Researcher: The target is a type II toxin-antitoxin system RelE/ParE family toxin from Cronobacter.

Target sequence: MAEYRLTDEAQRDLKQIKKFTEIRFGTRHARAYLLKIRRTFEQLAHTPEMGEQSAIKVGYPLRRFPCASHIIYYSPPDSGIIVLAVLHHSRLPAGELSTRPV

Starting minibinder sequence: MEEELKEKLVKVLEKHGLKEKNLDVSLFDDDGDIVVFVFIPRDDGGMLTIIYESNGNVPINSYHPEFDELGKEVVEVIKEFLESQ

A model of the two together, with the target as the first chain:
């Protein structure tokens, strides 16, 4: 079965999303939103080609897939995916991704 | 329910040299569907994340190549706790 893994930075992104969403929209919305993101990770792990190839040059294969107000950046290994970042679509991904290890 | 689970998880963290301040636990009950979020920051700036859903599979989300032993123990404690409820 294909699996997904999160980098440390992507995990930190999720914690920030949870906190922001709870403060602004409440606990139930935060729960639903994080579960949607998790389900999207599972879909991408099963079918990594769903995301488009990113134009951002980071020295390794990079794909992106939108999930509500965020964009999931990931790299497909031989099986499954590695999630590198989950960034609000308004953020500039090149700066964020260039400082993150693979 | 959340406070009781947190107390059990703190004991797991202490076995690994961590403290309660390193543990972020949220437990949500939506009409019987229990979802648990666990975030544990590490000294190197990393994060161990577990999202446990009582109706689904439990991924252990670590980027590190080796399976995270702390993550395994956290998942087992959550599972046992929820089964005892």
């Amino acid at each position: 079965m294909a699996e997904y893994r999160l980098t440390d930075e992507a995990q930190r992104d999720l914690k920030q999303i949870k906190k922001f969403t709870e403060i602004r929209f409440g606990t139930r919305h935060a729960r639903a939103y994080l579960l949607k993101i998790r389900r999207t990770f599972e879909q991408l792990a099963h079918t990594p080609e769903m995301g488009e190839q990113s134009a951002i040059k980071v020295g390794y294969p990079l794909r992106r897939f939108p999930c509500a107000s965020h964009i999931i950046y990931y790299s497909p290994p031989d099986s499954g995916i590695i999630v590198l970042a989950v960034l609000h679509h308004s953020r500039l991904p090149a700066g964020e991704l260039s400082t993150r290890p693979v | 329910m959340e406070e009781e689970l947190k107390e059990k998880l703190v004991k797991v963290l202490e076995k690994h040299g961590l403290k309660e301040k390193n543990l972020d636990v949220s437990l949500f009950d939506d009409d019987g569907d229990i979802v648990v979020f666990v975030f544990i920051p590490r000294d190197d700036g990393g994060m161990l994340t577990i999202i446990y859903e009582s109706n689904g599979n439990v991924p252990i989300n670590s980027y590190h190549p080796e399976f995270d032993e702390l993550g395994k123990e956290v998942v087992e404690v959550i599972k046992e706790f929820l089964e005892s409820q």

Modeller: The structures and binding outcomes here are all computed predictions, not measurements.

Researcher: I'm deciding whether to order the binder's D29A mutant. Does it bind better or worse than the starting sequence?

Modeller: Neither; predicted binding is about the same. Position 29, on the binder's first strand, makes no lasting target contact as aspartate or alanine. The parent sequence, meaning the best design so far, stays unchanged.

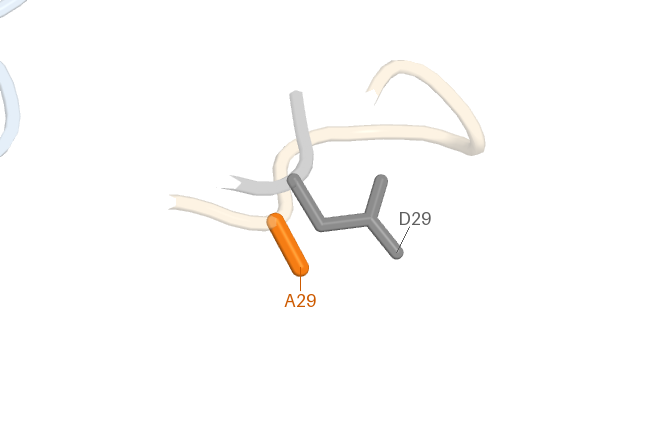
Binder swap D29A, with the old side chain gray and the new one orange; target residues, otherwise blue, are too distant to appear. In every panel, a dashed line is a polar contact in that particular model; a bond that most other predictions lack is treated as absent in the text.

Researcher: Assess whether N57Q damages binding.

Modeller: It doesn't; predicted binding is stable. N57, on the binder's fourth strand, makes a backbone hydrogen bond with target R38, whereas glutamine only grazes that residue. The bond appears dispensable.

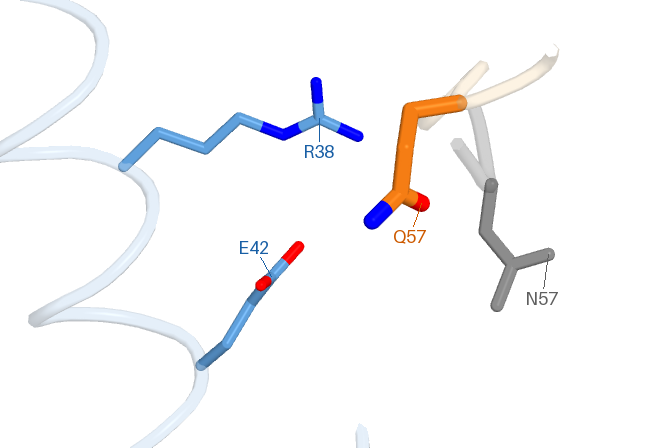
Binder swap N57Q beside target R38 and E42.

Researcher: What is the expected affinity change for F37R?

Modeller: A large predicted decrease. F37, on the binder's second strand, rests against target R31 and L34. The mutant has no reliable bound structure, so I can only infer that a positive charge is unwelcome beside that arginine and leucine.

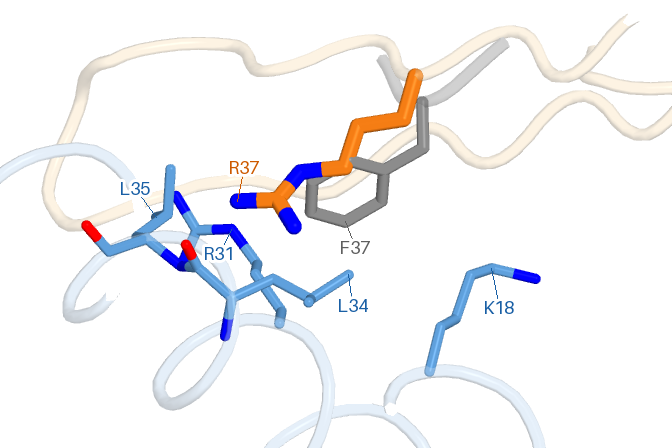
Binder swap F37R, overlaid on the parent's pose, with target K18, R31, L34 and L35.

Researcher: True or false: F39W would cost the binder some binding.

Modeller: False; predicted binding is retained. F39, on the binder's second strand, lies against target L14, K15 and K18. Tryptophan keeps both lysines and trades L14 for target L34, while binder N61 gains a backbone hydrogen bond with target L6. The larger ring seems to fit without advantage.

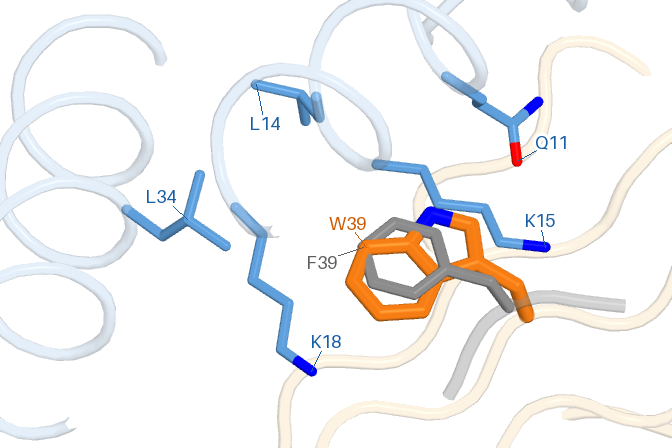
Binder swap F39W among target L14, K15, K18 and L34.

Researcher: Does F28L bind better or worse than the parent sequence?

Modeller: Neither, by prediction. F28, on the binder's first strand, leans on target R31. Leucine keeps that contact and reaches target R28, and binder N61 gains a hydrogen bond to target Y4. Simple packing here apparently needs no aromatic ring.

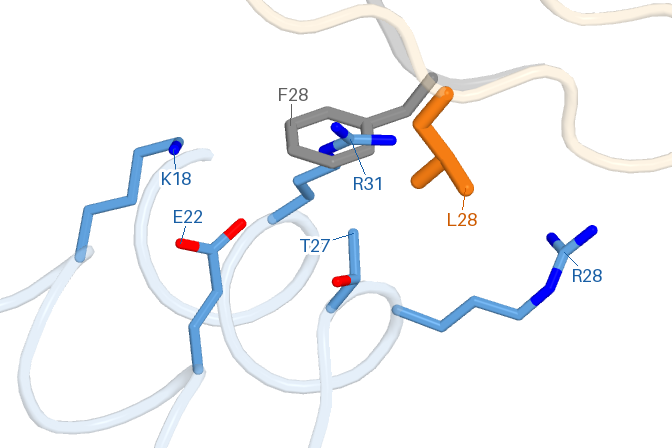
Binder swap F28L near target R28 and R31.

Researcher: Assess whether M47W damages binding.

Modeller: It does; predicted binding suffers. M47, on the binder's third strand, makes backbone hydrogen bonds with target D8 and Q11 and nestles against Q11 and R12. The mutant cannot be placed with confidence, but tryptophan may be too bulky here.

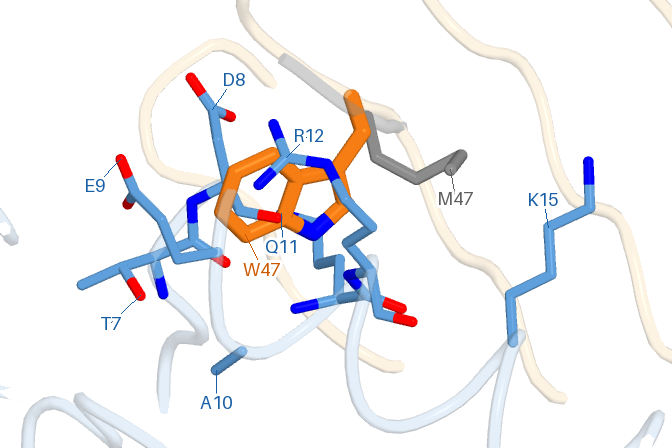
Binder swap M47W, overlaid on the parent's pose, with target D8, Q11 and R12.

Researcher: What affinity change is expected for D29E?

Modeller: None to speak of is predicted. Even the longer acid finds no stable target partner from this first-strand position, consistent with the alanine result.

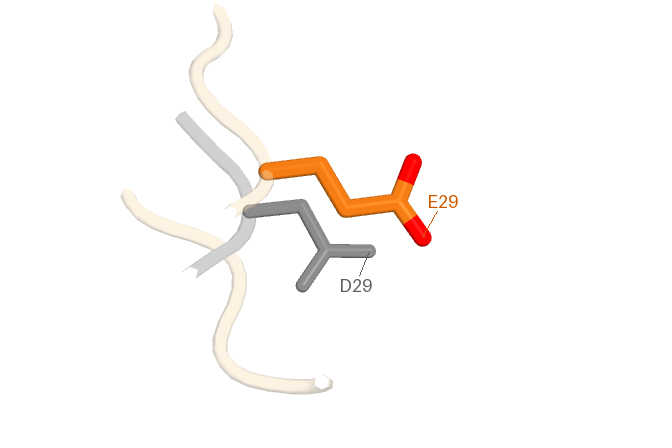
Binder swap D29E, with no target residue near enough to draw.

Researcher: True or false: F37M would weaken binding.

Modeller: False; modelled binding holds. Methionine keeps the contact with target L34 but loses R31. Elsewhere, binder I51 gains a backbone hydrogen bond with target R38, and binder D68 a salt bridge with target R5. The ring at binder position 37 seems replaceable.

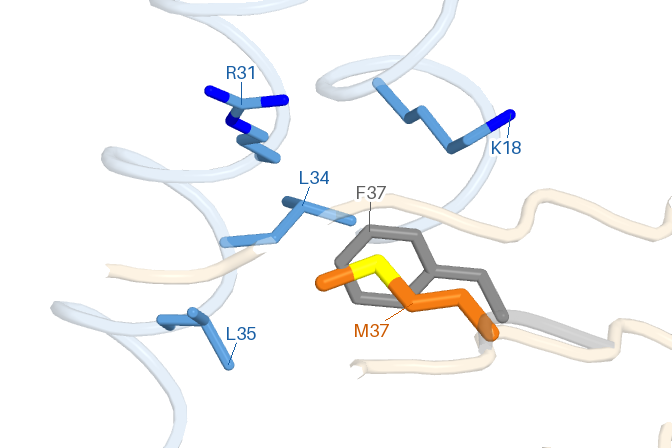
Binder swap F37M near target R31 and L34.

Researcher: If I order E53I, should I expect better or worse binding?

Modeller: Neither; the prediction is about the same. E53, on the binder's third strand, forms a salt bridge with target R38, while isoleucine sits against target L35 and R38. Binder D30 also reaches L35, though binder M47 and Y63 lose contact with target R12 and T7, respectively. Nonpolar contact may offset the lost charge pair.

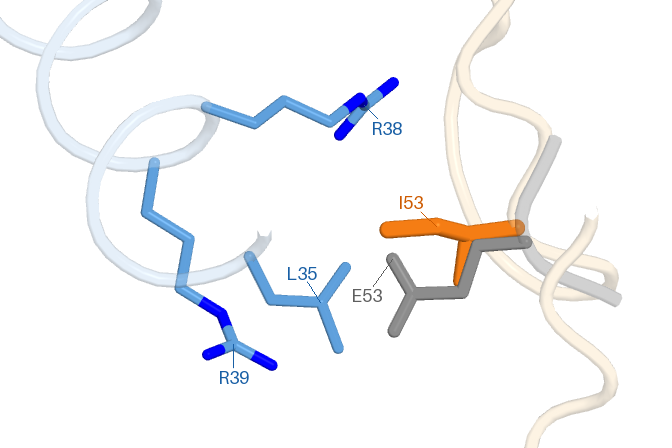
Binder swap E53I beside target L35, R38 and R39.

Researcher: Assess whether M47V harms binding.

Modeller: It doesn't; computed binding is stable. Valine still touches target Q11 and R12, although this position's backbone hydrogen bonds disappear, as does binder L48's with Q11. Binder P59 leaves target Y4, while binder I51 gains a backbone bond with target R38. Position 47 seems to accept a smaller side chain more readily than a bulkier one.

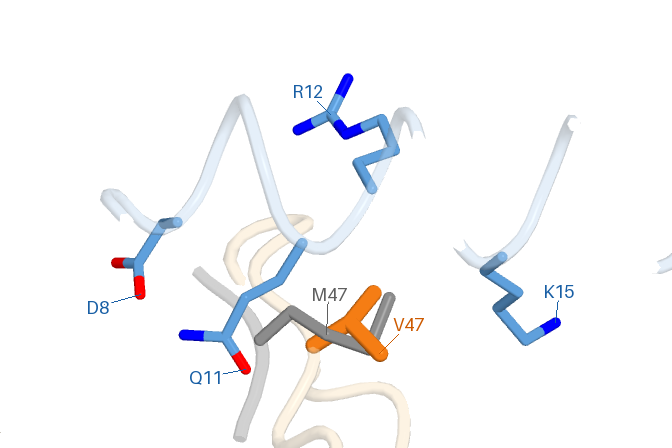
Binder swap M47V with target D8, Q11, R12 and K15.

Researcher: What is the expected affinity change for T49Q?

Modeller: A large predicted decrease. T49, on the binder's third strand, fits against target Q11 and hydrogen bonds to it through both backbone and side chain. No dependable pose emerges for the mutant; the longer glutamine plausibly disrupts that close arrangement.

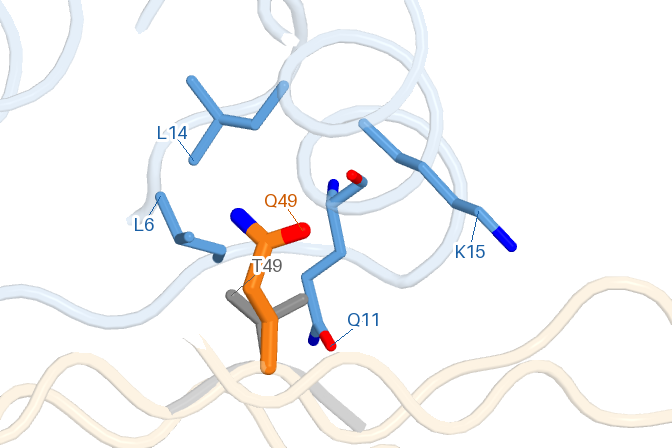
Binder swap T49Q, overlaid on the parent's pose, with target L6, Q11, L14 and K15.

Researcher: True or false: F37Q would cost some binding.

Modeller: False; predicted binding is retained. Glutamine keeps the contact with target L34 and hydrogen bonds to the backbone of target R31. Other contacts shift: binder D33 gains a salt bridge with target R39, for example, while binder M47 loses target D8 and R12. With glutamine and methionine both tolerated, arginine's problem is probably its charge or length.

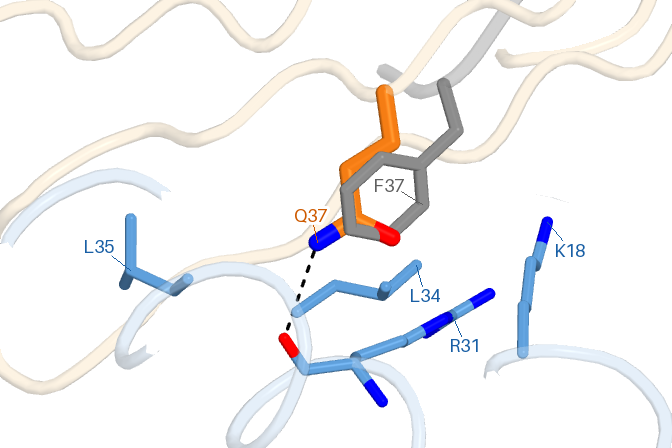
Binder swap F37Q near target R31 and L34.

Researcher: Does F39D bind better or worse than the parent sequence?

Modeller: Far worse; predicted binding drops sharply. The mutant has no trustworthy pose, but aspartate presumably cannot replace the ring's contacts with target L14, K15 and K18. Since tryptophan is tolerated, this spot seems to need nonpolar bulk, despite the nearby lysines.

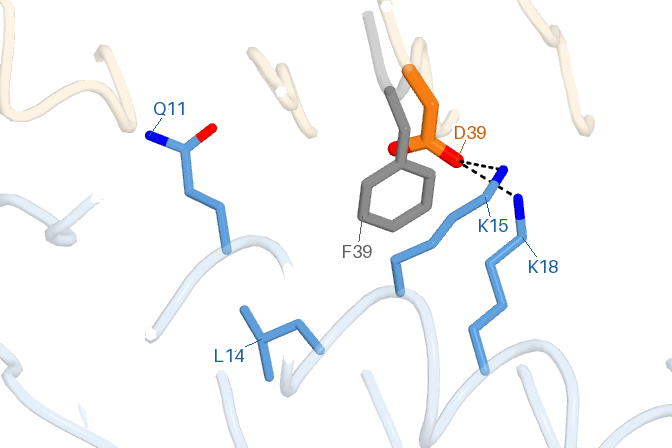
Binder swap F39D among target Q11, L14, K15 and K18.

Researcher: Assess whether F28Y damages binding.

Modeller: It doesn't; predicted binding improves. Tyrosine keeps the contact with target R31, adds target T27 and hydrogen bonds to target E22. Binder I51 and N61 also gain hydrogen bonds with target R38 and Y4, respectively. The hydroxyl, which phenylalanine and leucine both lack, likely explains the gain. F28Y joins the parent sequence.

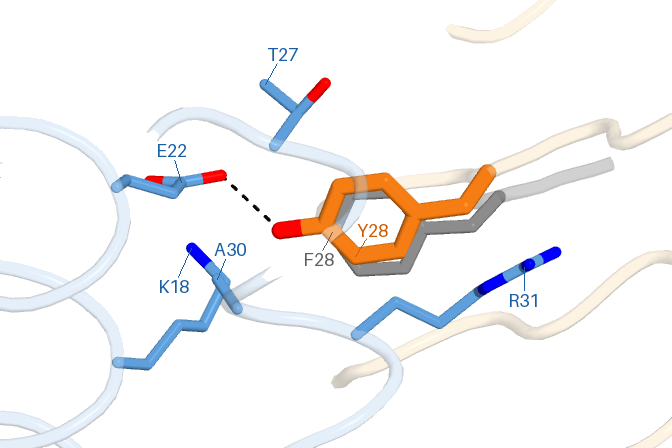
Binder swap F28Y with target E22, T27 and R31.

Researcher: On that parent, what affinity change is expected for N57D?

Modeller: None to speak of is predicted. Binder N57 now only brushes target R38, and aspartate makes no persistent contact, so there seems little to lose. The parent keeps asparagine.

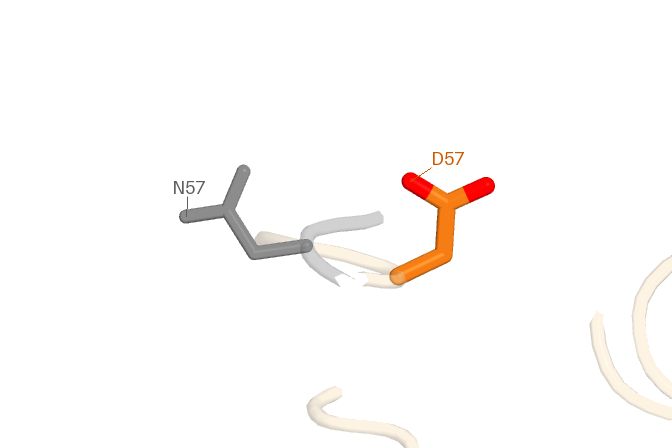
Binder swap N57D, with no target residue close enough to show.

Researcher: True or false: P41E would cost the binder some binding.

Modeller: False; it makes a large predicted gain. P41, on the binder's second strand, scarcely reaches target K15, whereas glutamate forms salt bridges with target R12 and K15. Elsewhere, binder Y63 gains contact with target R5, and binder N61 loses its bond to target Y4. Charge pairing is the likely cause, though removing proline may also help the strand. P41E is carried forward with F28Y.

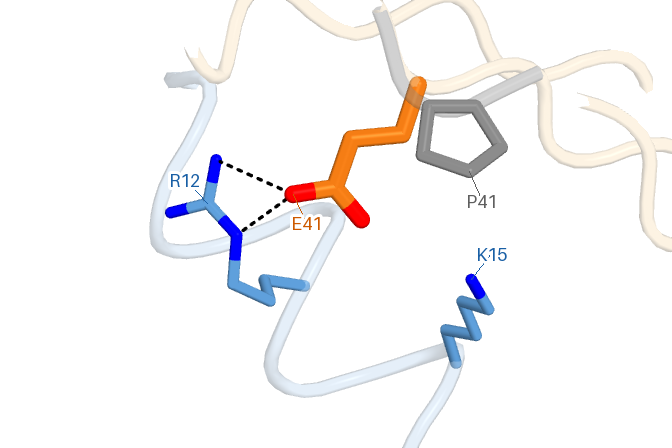
Binder swap P41E beside target R12 and K15.

Researcher: I'm considering ordering P59S. Does it bind better or worse than this parent sequence?

Modeller: Better; predicted binding improves. P59, on the binder's fourth strand, rests against target R38, and serine hydrogen bonds to it instead. Binder Y28 gains contact with target A30 and L34, while binder F37 loses target K18 and R31. Binder M47 settles against target D8 but loses its backbone bond with target Q11. The new hydrogen bond may be responsible, or the wider adjustment. P59S is kept.

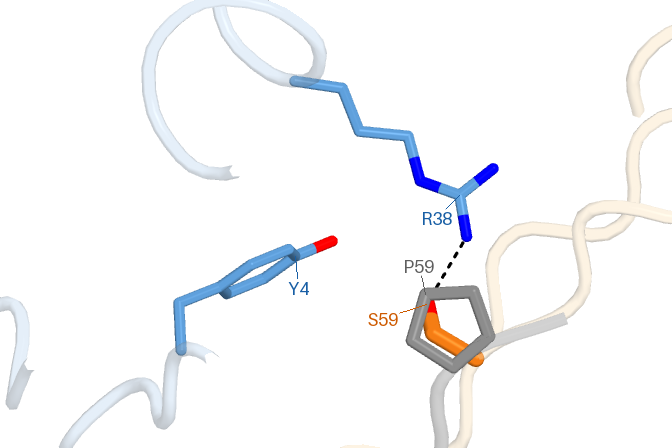
Binder swap P59S with target Y4 and R38.

Researcher: Which design is best overall?

Modeller: F28Y+P41E+P59S, which is predicted to bind far better than the starting sequence, with a confidently modelled interface.

Its sequence: MEEELKEKLVKVLEKHGLKEKNLDVSLYDDDGDIVVFVFIERDDGGMLTIIYESNGNVSINSYHPEFDELGKEVVEVIKEFLESQ

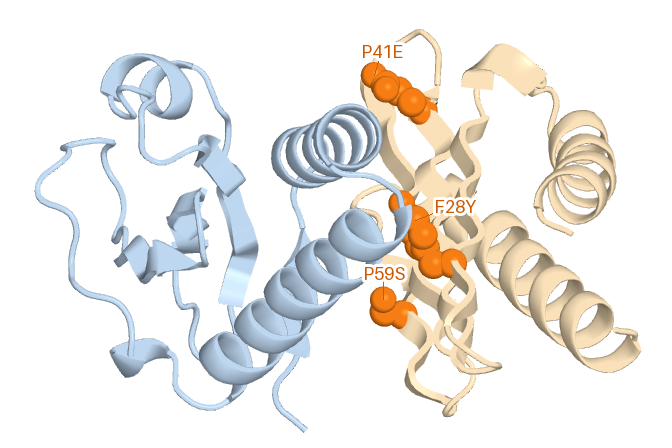
The final complex, with the target pale blue, the binder pale orange and the side chains of F28Y+P41E+P59S as orange spheres.

Researcher: What does this target want from a binder?

Modeller: The predictions favor strands that combine nonpolar contact with well-placed polar partners for the target's helices. On the binder, that means an aromatic ring at 39 against target L14, K15 and K18, and threonine at 49 against target Q11. They also favor tyrosine at binder position 28 for target E22, glutamate at 41 for target R12 and K15, and serine at 59 for target R38.

Binder positions 29 and 57 tolerate the swaps tried, 53 accepts isoleucine, and 37 accepts methionine or glutamine, both of which keep contact with target L34. The predictions disfavor arginine at 37, aspartate at 39, tryptophan at 47 and glutamine at 49. A nearby positive charge is not reason enough to add an acid: one helps predicted binding at 41, where there is little contact to lose, and hurts at 39, where it replaces a well-seated ring.